# Fitting a nanobody to a head-tail adaptor protein

A binding site that mixes polar and oily groups poses a chemical problem: covering the oily ones is favorable, but polar groups stripped of water need new partners. Here the site lies on a head-tail adaptor protein from Actinomycetes (possibly one domain of it), and the binder is a 123-residue nanobody. All structures come from modelling, and all binding outcomes are computed from them rather than measured.

Target sequence: MSLNQLLTQPLSVQTMGAPTKDAYGDEIPGGLGTPFVVLGFLEQKASVEFQADRDTTVSDWVAHMRVTRLSGATWIPTLIGHLDQITFQGQLFQVNGVPEHAYNPRLQAVSHLICKLVAISG

Starting binder: QVQLQESGGGLVQAGGSLRLSCTASGRLLSRSAMGWFRQAPGKEREFVATVSLSGGTTDYADSVKGRFTISRDNAKNTVYLQMNSLKPEDTAVYYCAASVSLGGDDPDDAVYWGQGTQVTVSS

The predicted pose of the binder on its target:
């Protein structure tokens, strides 16, 4: 079974522009880019409750995504990194950390991306 | 299986031109595409240009439209990036990339990256 047979759901990605600094050296986040679609799926790993004085659930999410996406009429490598945002079915997520580039020994190449995500509640 | 080698980078004055080449060794399938990406110091890697296997379909980042031209010579297994009217903000390491499909109705995707070639545009 090809990995791409599992990576079939449309994920909307917006890249985060490079951060800048204010006059005091404090970081200012960059802006969001134009959305693009990458095929993949989201996986909810675990829920962790760790606030003793109230019920708070923290869910680990992972995006599994194809290494290519359509740009106009051609396929290009998917570029996604730390702090980029993913929207799926109305739910907003942010990439947490450096994405994993999963290596396929048969192809001797990276064949899919694995991004750890946090849900962003509005 | 697929190795990409870039060449043609260097130091050039603003307003000048360079032509980058990327030669693929190994077999590229009919559903493959090749393209150029770049990474400036302190910035994330960004898309520059892409071309289909037939050479009939191209796409460009807005920042390079009208100045850069991508082309492909399948007999030499090579893609070119002609860069004209270069600006200091074009300074970056330029990476060749190939998207490869292994065939069939549900192809596996792969991306192969070159090691990069430095382009420096001085004012």
């Amino acid at each position: 079974m090809s990995l791409n047979q599992l990576l079939t759901q449309p994920l909307s990605v917006q890249t985060m522009g490079a951060p800048t600094k204010d006059a005091y050296g404090d970081e200012i986040p960059g802006g969001l880019g134009t959305p693009f679609v990458v095929l993949g799926f989201l996986e909810q790993k675990a829920s962790v409750e760790f606030q003793a004085d109230r019920d708070t659930t923290v869910s680990d999410w992972v995006a599994h995504m194809r290494v290519t996406r359509l740009s106009g009429a051609t396929w290009i490598p998917t570029l996604i990194g730390h702090l980029d945002q993913i929207t799926f079915q109305g739910q907003l997520f942010q990439v947490n950390g450096v994405p994993e580039h999963a290596y396929n020994p048969r192809l001797q190449a990276v064949s899919h991306l694995i991004c750890k995500l946090v849900a962003i509640s509005g | 299986q697929v190795q990409l080698q870039e060449s043609g980078g260097g130091l050039v004055q603003a307003g000048g031109s360079l032509r980058l080449s990327c030669t693929a060794s190994g077999r590229l399938l009919s559903r493959s595409a090749m393209g150029w990406f770049r990474q400036a110091p302190g910035k994330e890697r960004e898309f520059v240009a892409t071309v289909s296997l037939s050479g009939g379909t191209t796409d460009y980042a807005d920042s390079v439209k009208g100045r850069f031209t991508i082309s492909r010579d399948n007999a030499k297994n090579t893609v070119y990036l002609q860069m004209n009217s270069l600006k200091p903000e074009d300074t970056a390491v330029y990476y060749c990339a190939a998207s490869v499909s292994l065939g069939g109705d549900d192809p596996d995707d792969a991306v192969y990256w070159g090691q990069g070639t430095q382009v420096t545009v001085s004012s």

Numbering is sequential along each chain, with no antibody scheme. Mutations are always in the binder, whose variable loops are CDR1, CDR2 and CDR3. Each variant is made from and compared with the reference, the best design so far, and only improvements are carried forward.

## 1. D59K

Judge the D59K variant: does binding to the target drop?

Result: Yes, predicted binding drops. Binder D59, in CDR2, hydrogen-bonds to target S71. Lysine is longer, oppositely charged and unable to accept that bond, which may be why the variant cannot be placed reliably.

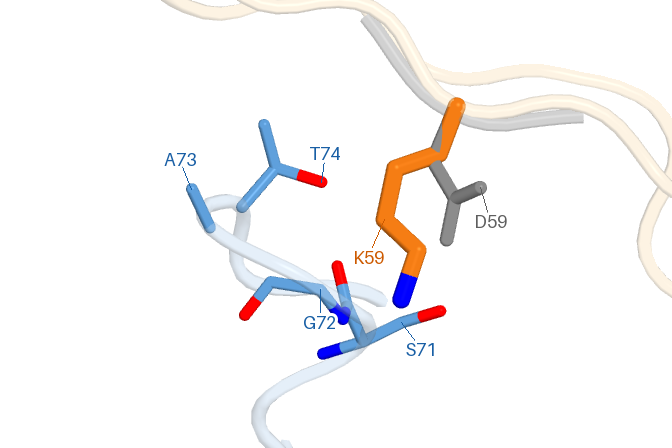
D59K laid onto the earlier pose, with the old side chain gray, the new one orange, and target S71, G72, A73 and T74 blue. The close-ups each come from a single predicted structure, whose polar contacts are dashed; only those that persist from model to model count as bonds in the text.

## 2. Y112E

Would the Y112E variant outcompete the reference for the target?

Result: No, it is predicted to lose. In CDR3, binder Y112 rests against target A109 and hydrogen-bonds to the backbone of target L107. Glutamate yields no dependable structure; a charge presumably suits these nonpolar neighbors poorly.

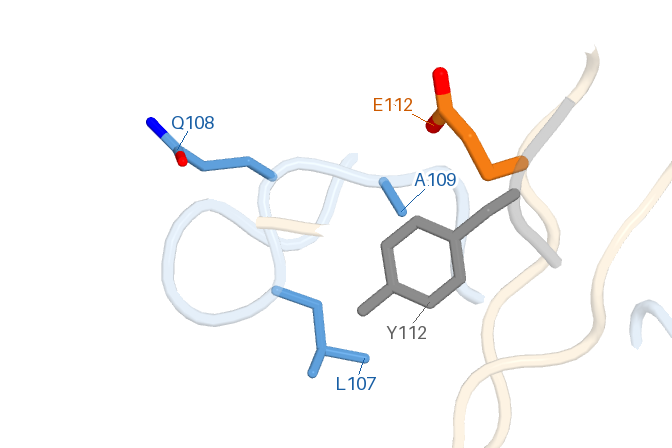
Y112E beside target L107, Q108 and A109.

## 3. Y112L

After Y112L, how well does this binder bind?

Result: Probably less well than before, by the prediction. Leucine is hydrophobic but lacks tyrosine's flat ring and hydroxyl. No convincing pose emerges, suggesting that oiliness alone is insufficient beside target L107 and A109.

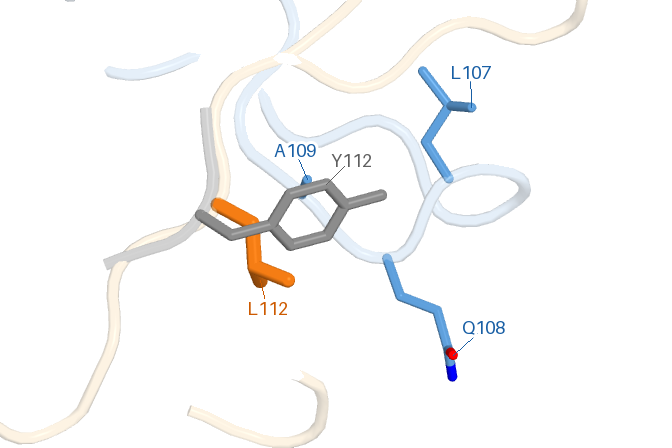
Y112L with target L107, Q108 and A109.

## 4. D109S

After D109S, does the binder bind the target more or less avidly?

Result: Less avidly, the modelling suggests. Binder D109, in CDR3, hydrogen-bonds to target N4 and T68. The shorter, neutral serine may fail to bridge them, though its pose is too uncertain to tell.

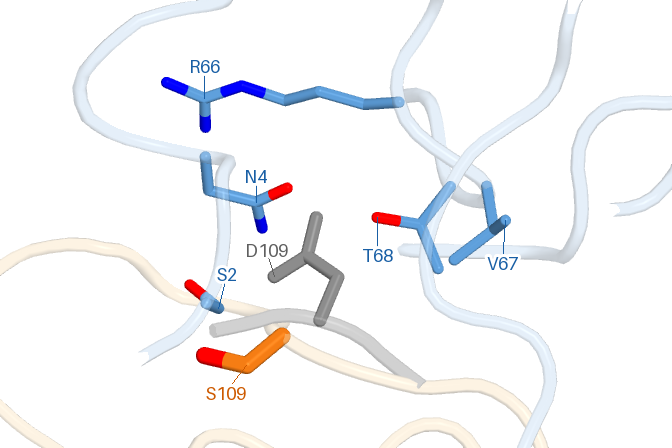
D109S among target S2, N4, R66, V67 and T68.

## 5. D59N

How does the D59N variant stack up against the reference on binding?

Result: Behind it, as computed. Asparagine is close to aspartate in size and could in principle bond to target S71, yet the binder's placement becomes unclear. Together with D59K, this suggests that the carboxylate itself matters.

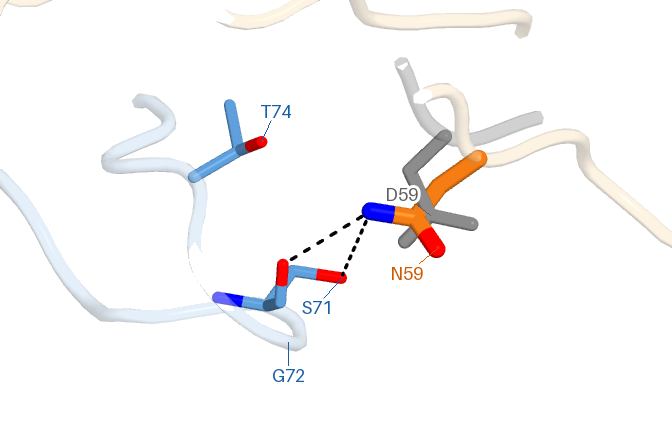
D59N near target S71, G72 and T74.

## 6. D108S

Judge the D108S variant: does binding drop?

Result: No, predicted binding holds about steady, and the reference stays. In CDR3, binder D108 hydrogen-bonds to target S2 and the L3 backbone, and forms a salt bridge with target R106. Serine instead bonds through its backbone to target N4 and T68 and lies against target W75. Binder P107 also meets that tryptophan, while binder D109 loses its bond to target T68. The new contacts may roughly repay the old.

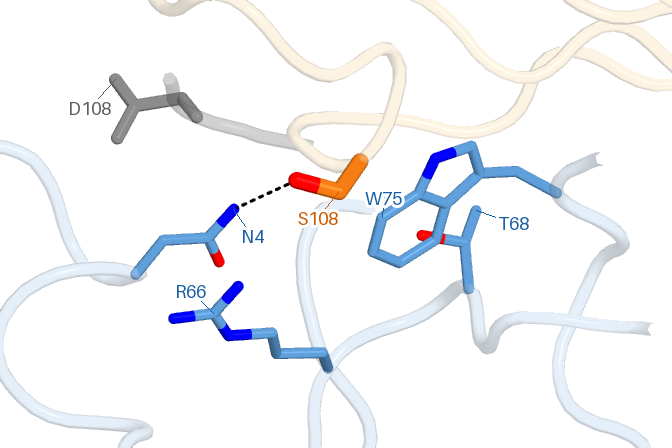
D108S, with the old binder laid onto the new pose, near target N4, R66, T68 and W75.

## 7. P107N

Would the P107N variant outcompete the reference?

Result: Yes, it is predicted to, and it becomes the reference. This CDR3 position keeps its backbone hydrogen bond to target N4, so the changes lie elsewhere. Binder D105 gains backbone bonds to target S2 and Q5, and binder S101 meets target W75, while binder L102 leaves target L107. Removing proline's rigid ring plausibly lets the loop settle into a better fit.

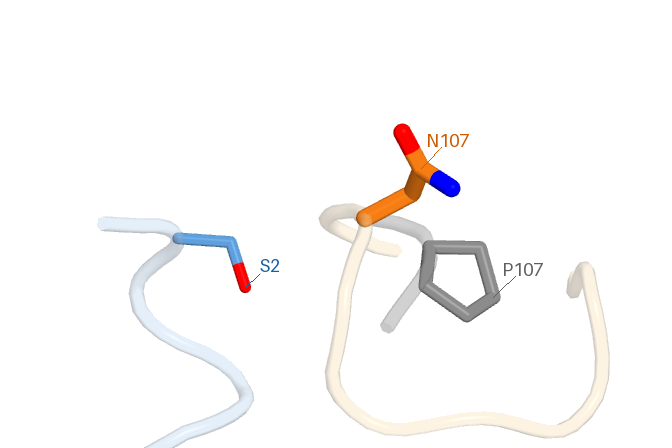
P107N beside target S2.

## 8. Y112V

After Y112V, how well does this binder bind?

Result: Far less well than before, according to the prediction, and with no trustworthy pose. Short, branched valine probably cannot cover target A109 as tyrosine does. The glutamate, leucine and valine results together point to a need for a large aromatic side chain.

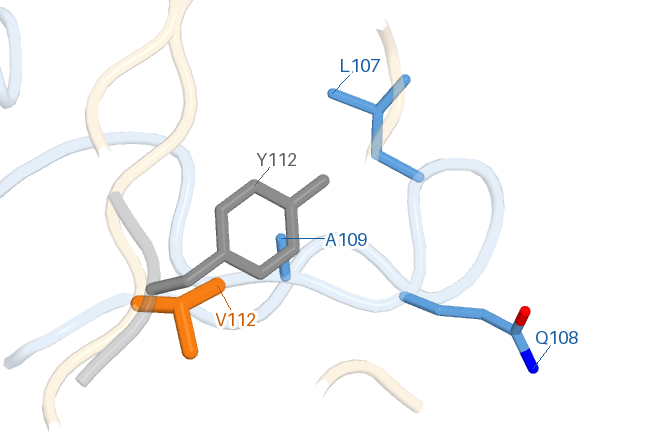
Y112V next to target L107, Q108 and A109.

## 9. D59P+N107D

After D59P+N107D, does the binder bind more or less avidly?

Result: Less avidly, it seems from the computation. Binder P59 trades the hydrogen bond to target S71 for contact with target T74. Binder D107 keeps its backbone bond to target N4 and, like binder D106, adds one to target S2, but binder D108 loses contacts with those same residues. The earlier results at position 59 make proline a suspect, although neither mutation is isolated.

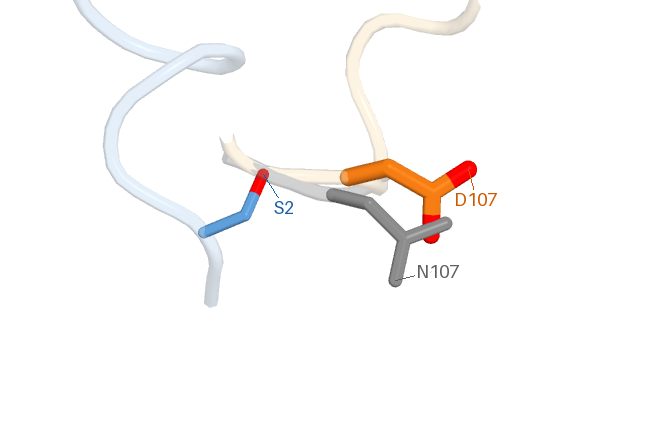
N107D beside target S2.

## 10. G104D

How does the G104D variant stack up against the reference?

Result: Ahead of it in predicted binding, so G104D is kept. Binder G104, in CDR3, only grazes target N4 and R66. Aspartate makes a backbone hydrogen bond to that arginine, while binder D105 loses its packing against target Q5. Replacing flexible glycine may steady the loop, and a negative charge should suit the arginine's surroundings.

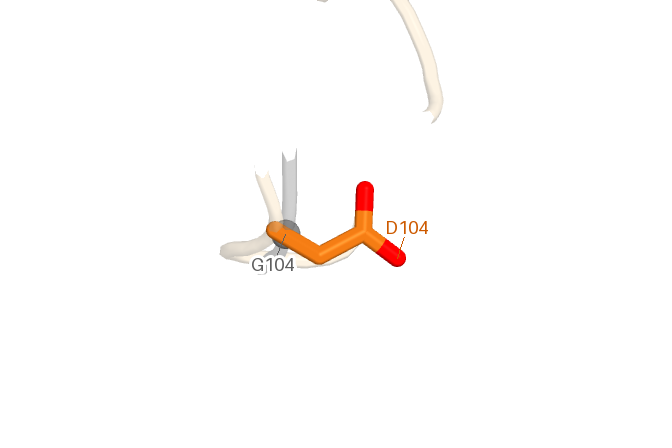
G104D, with no target residue close enough to be drawn.

## 11. T50V

Judge the T50V variant: does binding drop?

Result: Yes, it is predicted to drop. Valine swaps a hydroxyl for a methyl in CDR2 and still touches target T74 and I76, so the local contacts do not explain the result. Binder R45 and S99 gain contacts, but binder D104 and D105 lose their bonds to target R66, and the latter its backbone bond to target Q5. A shift in pose may be costing CDR3 its hold.

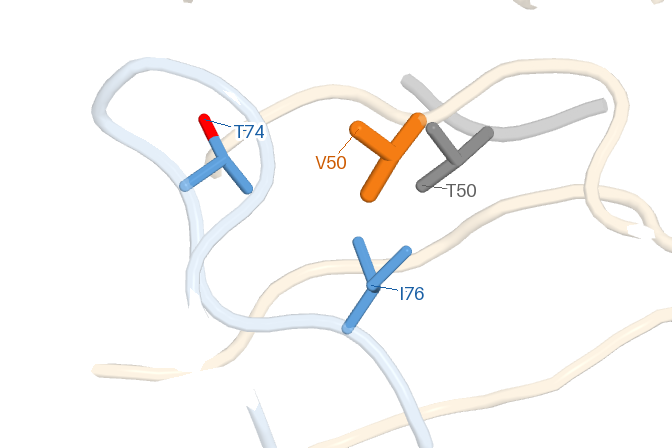
T50V against target T74 and I76.

## 12. A33T+A110T

Would the A33T+A110T variant outcompete the reference?

Result: Yes, it is expected to, and both mutations are carried forward. Each alanine hardly reaches the target. Binder T33, in CDR1, now lies against target W75 and hydrogen-bonds to its backbone, while binder T110, in CDR3, fits against target L107 and A109. Elsewhere, binder T50 gains a hydrogen bond to target T74, and binder Y112 loses its bond to target L107. The threonines appear to fill small gaps, but neither can be credited alone.

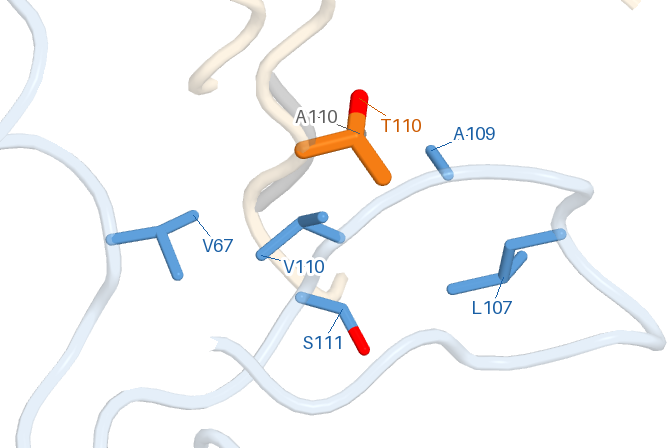
A110T among target V67, L107, A109, V110 and S111.

## 13. S99I

After S99I, how well does this binder bind?

Result: Probably far less well, as modelled. Binder S99, in CDR3, touches target I76, and isoleucine also reaches target T68, W75 and P77. However, binder T50 loses its hydrogen bond to target T74 and its contact with target I76, and binder T57 lifts off target T74. The extra bulk may pry CDR2 out of position.

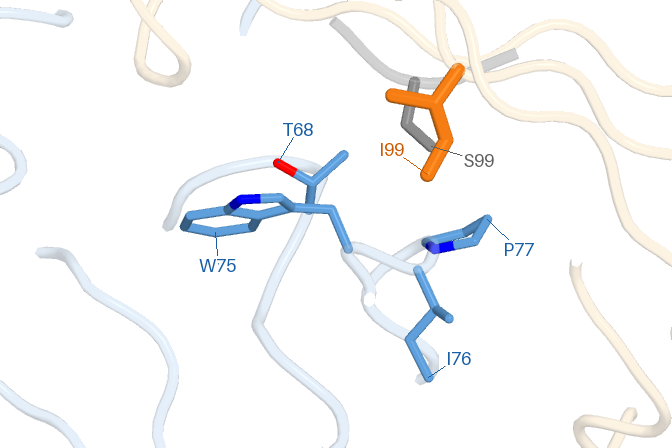
S99I with target T68, W75, I76 and P77.

## 14. D109L

After D109L, does the binder bind more or less avidly?

Result: Far less avidly, the prediction indicates. Leucine leans on target T68 and W75 but cannot make aspartate's hydrogen bonds to target N4 and T68. Despite some gains elsewhere, binder D104 and D105 lose backbone bonds to target R66 and Q5, respectively. As with serine, the loop seems to have lost an anchor.

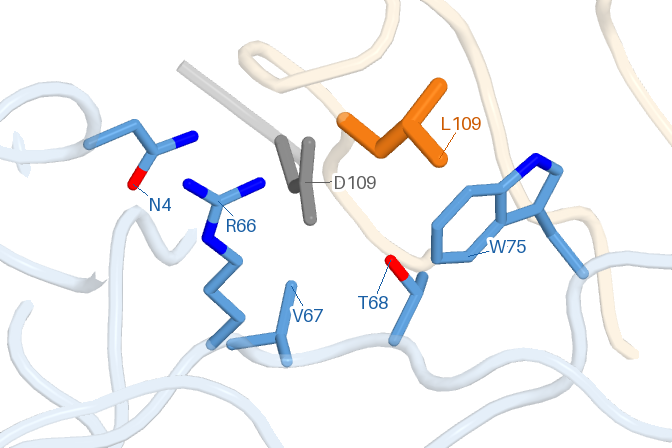
D109L among target N4, R66, V67, T68 and W75.

## 15. D108Q

How does the D108Q variant stack up against the reference?

Result: Behind it in computed binding. Binder D108 hydrogen-bonds to target S2 and the backbone of target L3 and N4, at the start of a helix, where a carboxylate is often welcome. Glutamine keeps a backbone bond to target S2 but turns toward target S111. Since serine is tolerated in an earlier reference, length may matter more than the lost charge.

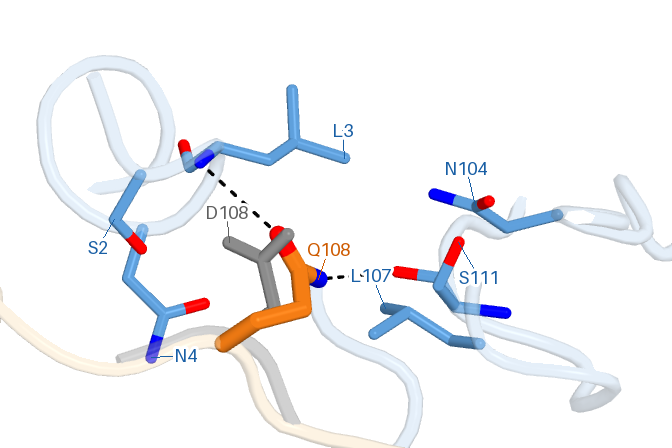
D108Q with target S2, L3, N4, N104, L107 and S111.

## 16. D109K

Judge the D109K variant: does binding drop?

Result: Yes, predicted binding drops steeply, and no reliable pose is found. Lysine cannot accept hydrogen bonds from target N4 and T68 as aspartate can, and nearby target R66 may repel it.

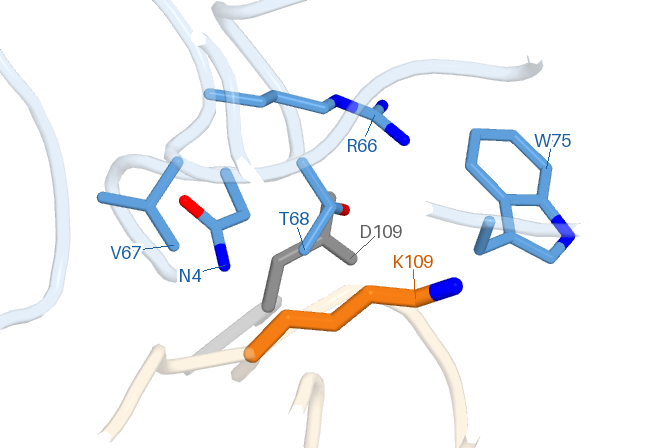
D109K near target N4, R66, V67, T68 and W75.

## 17. T50V

Would T50V, now made alongside A33T+A110T, outcompete the reference?

Result: No, it is predicted to lose. Valine stays against target I76 but forfeits threonine's hydrogen bond to target T74, and binder D108 loses its hold on target S2 and L107. The missing threonine bond cannot explain variant 11, whose reference lacks it. Both cases lose CDR3 contacts, suggesting that position 50 influences how the whole binder sits.

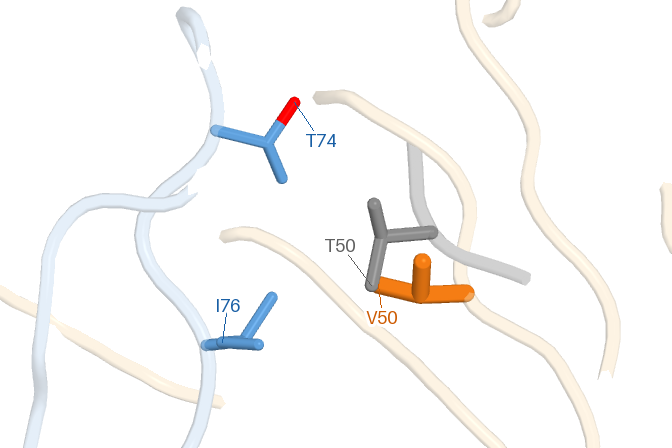
T50V beside target T74 and I76.

## 18. T57H

After T57H, how well does this binder bind?

Result: Far less well than before, by the computation. Binder T57, in CDR2, rests on target T74. Histidine only brushes that residue, and binder T50 loses its hydrogen bond to it. The larger ring may not fit where compact threonine does.

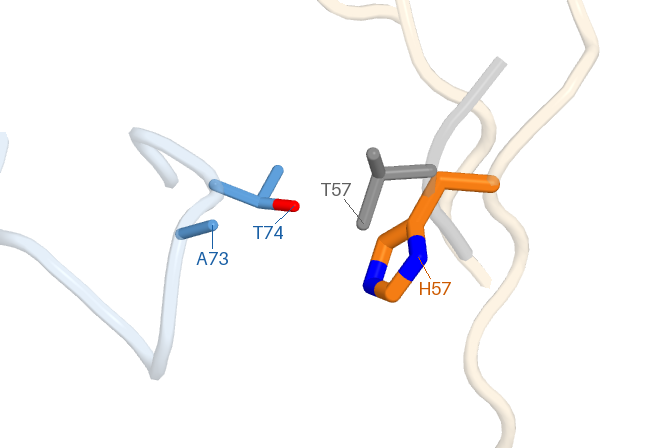
T57H near target A73 and T74.

## The final design

The overall best is variant 12, which carries A33T+G104D+P107N+A110T. It is predicted to bind far better than the starting design, with moderate confidence in the modelled interface.

Final binder: QVQLQESGGGLVQAGGSLRLSCTASGRLLSRSTMGWFRQAPGKEREFVATVSLSGGTTDYADSVKGRFTISRDNAKNTVYLQMNSLKPEDTAVYYCAASVSLGDDDNDDTVYWGQGTQVTVSS

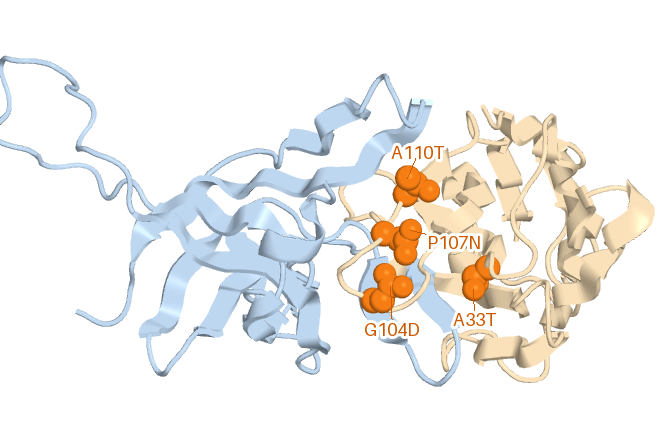
The whole final complex, with the target pale blue, the binder pale orange and the side chains that differ from the start as orange spheres.

## What this target wants

The predictions favor an aspartate-rich CDR3 facing target S2 through Q5, R66 and T68, with many of its bonds made through the backbone. Binder position 109 does best with aspartate, while 108 accepts aspartate or, in the starting design, serine. Aspartate is preferred to glycine at binder position 104, and asparagine to proline at 107.

Along target S71 through I76, the predictions favor compact polar side chains: binder D59, T50, T57 and S99. Binder T33 and T110 help when introduced together, and binder Y112 supplies an aromatic ring beside target A109. Binder F37, V111 and W113 cover the nonpolar patch around target P77 and L79, though no variant tests them.

The largest predicted losses come from adding bulk at binder positions 57 and 99, placing leucine or lysine at 109, and shrinking 112 to valine. Other changes to avoid are valine at 50, replacement of the aspartate at 59, glutamine at 108, serine at 109, and leucine or glutamate at 112. In these models, extra hydrophobic contact does not make up for disturbing the hydrogen bonds that seat the loops.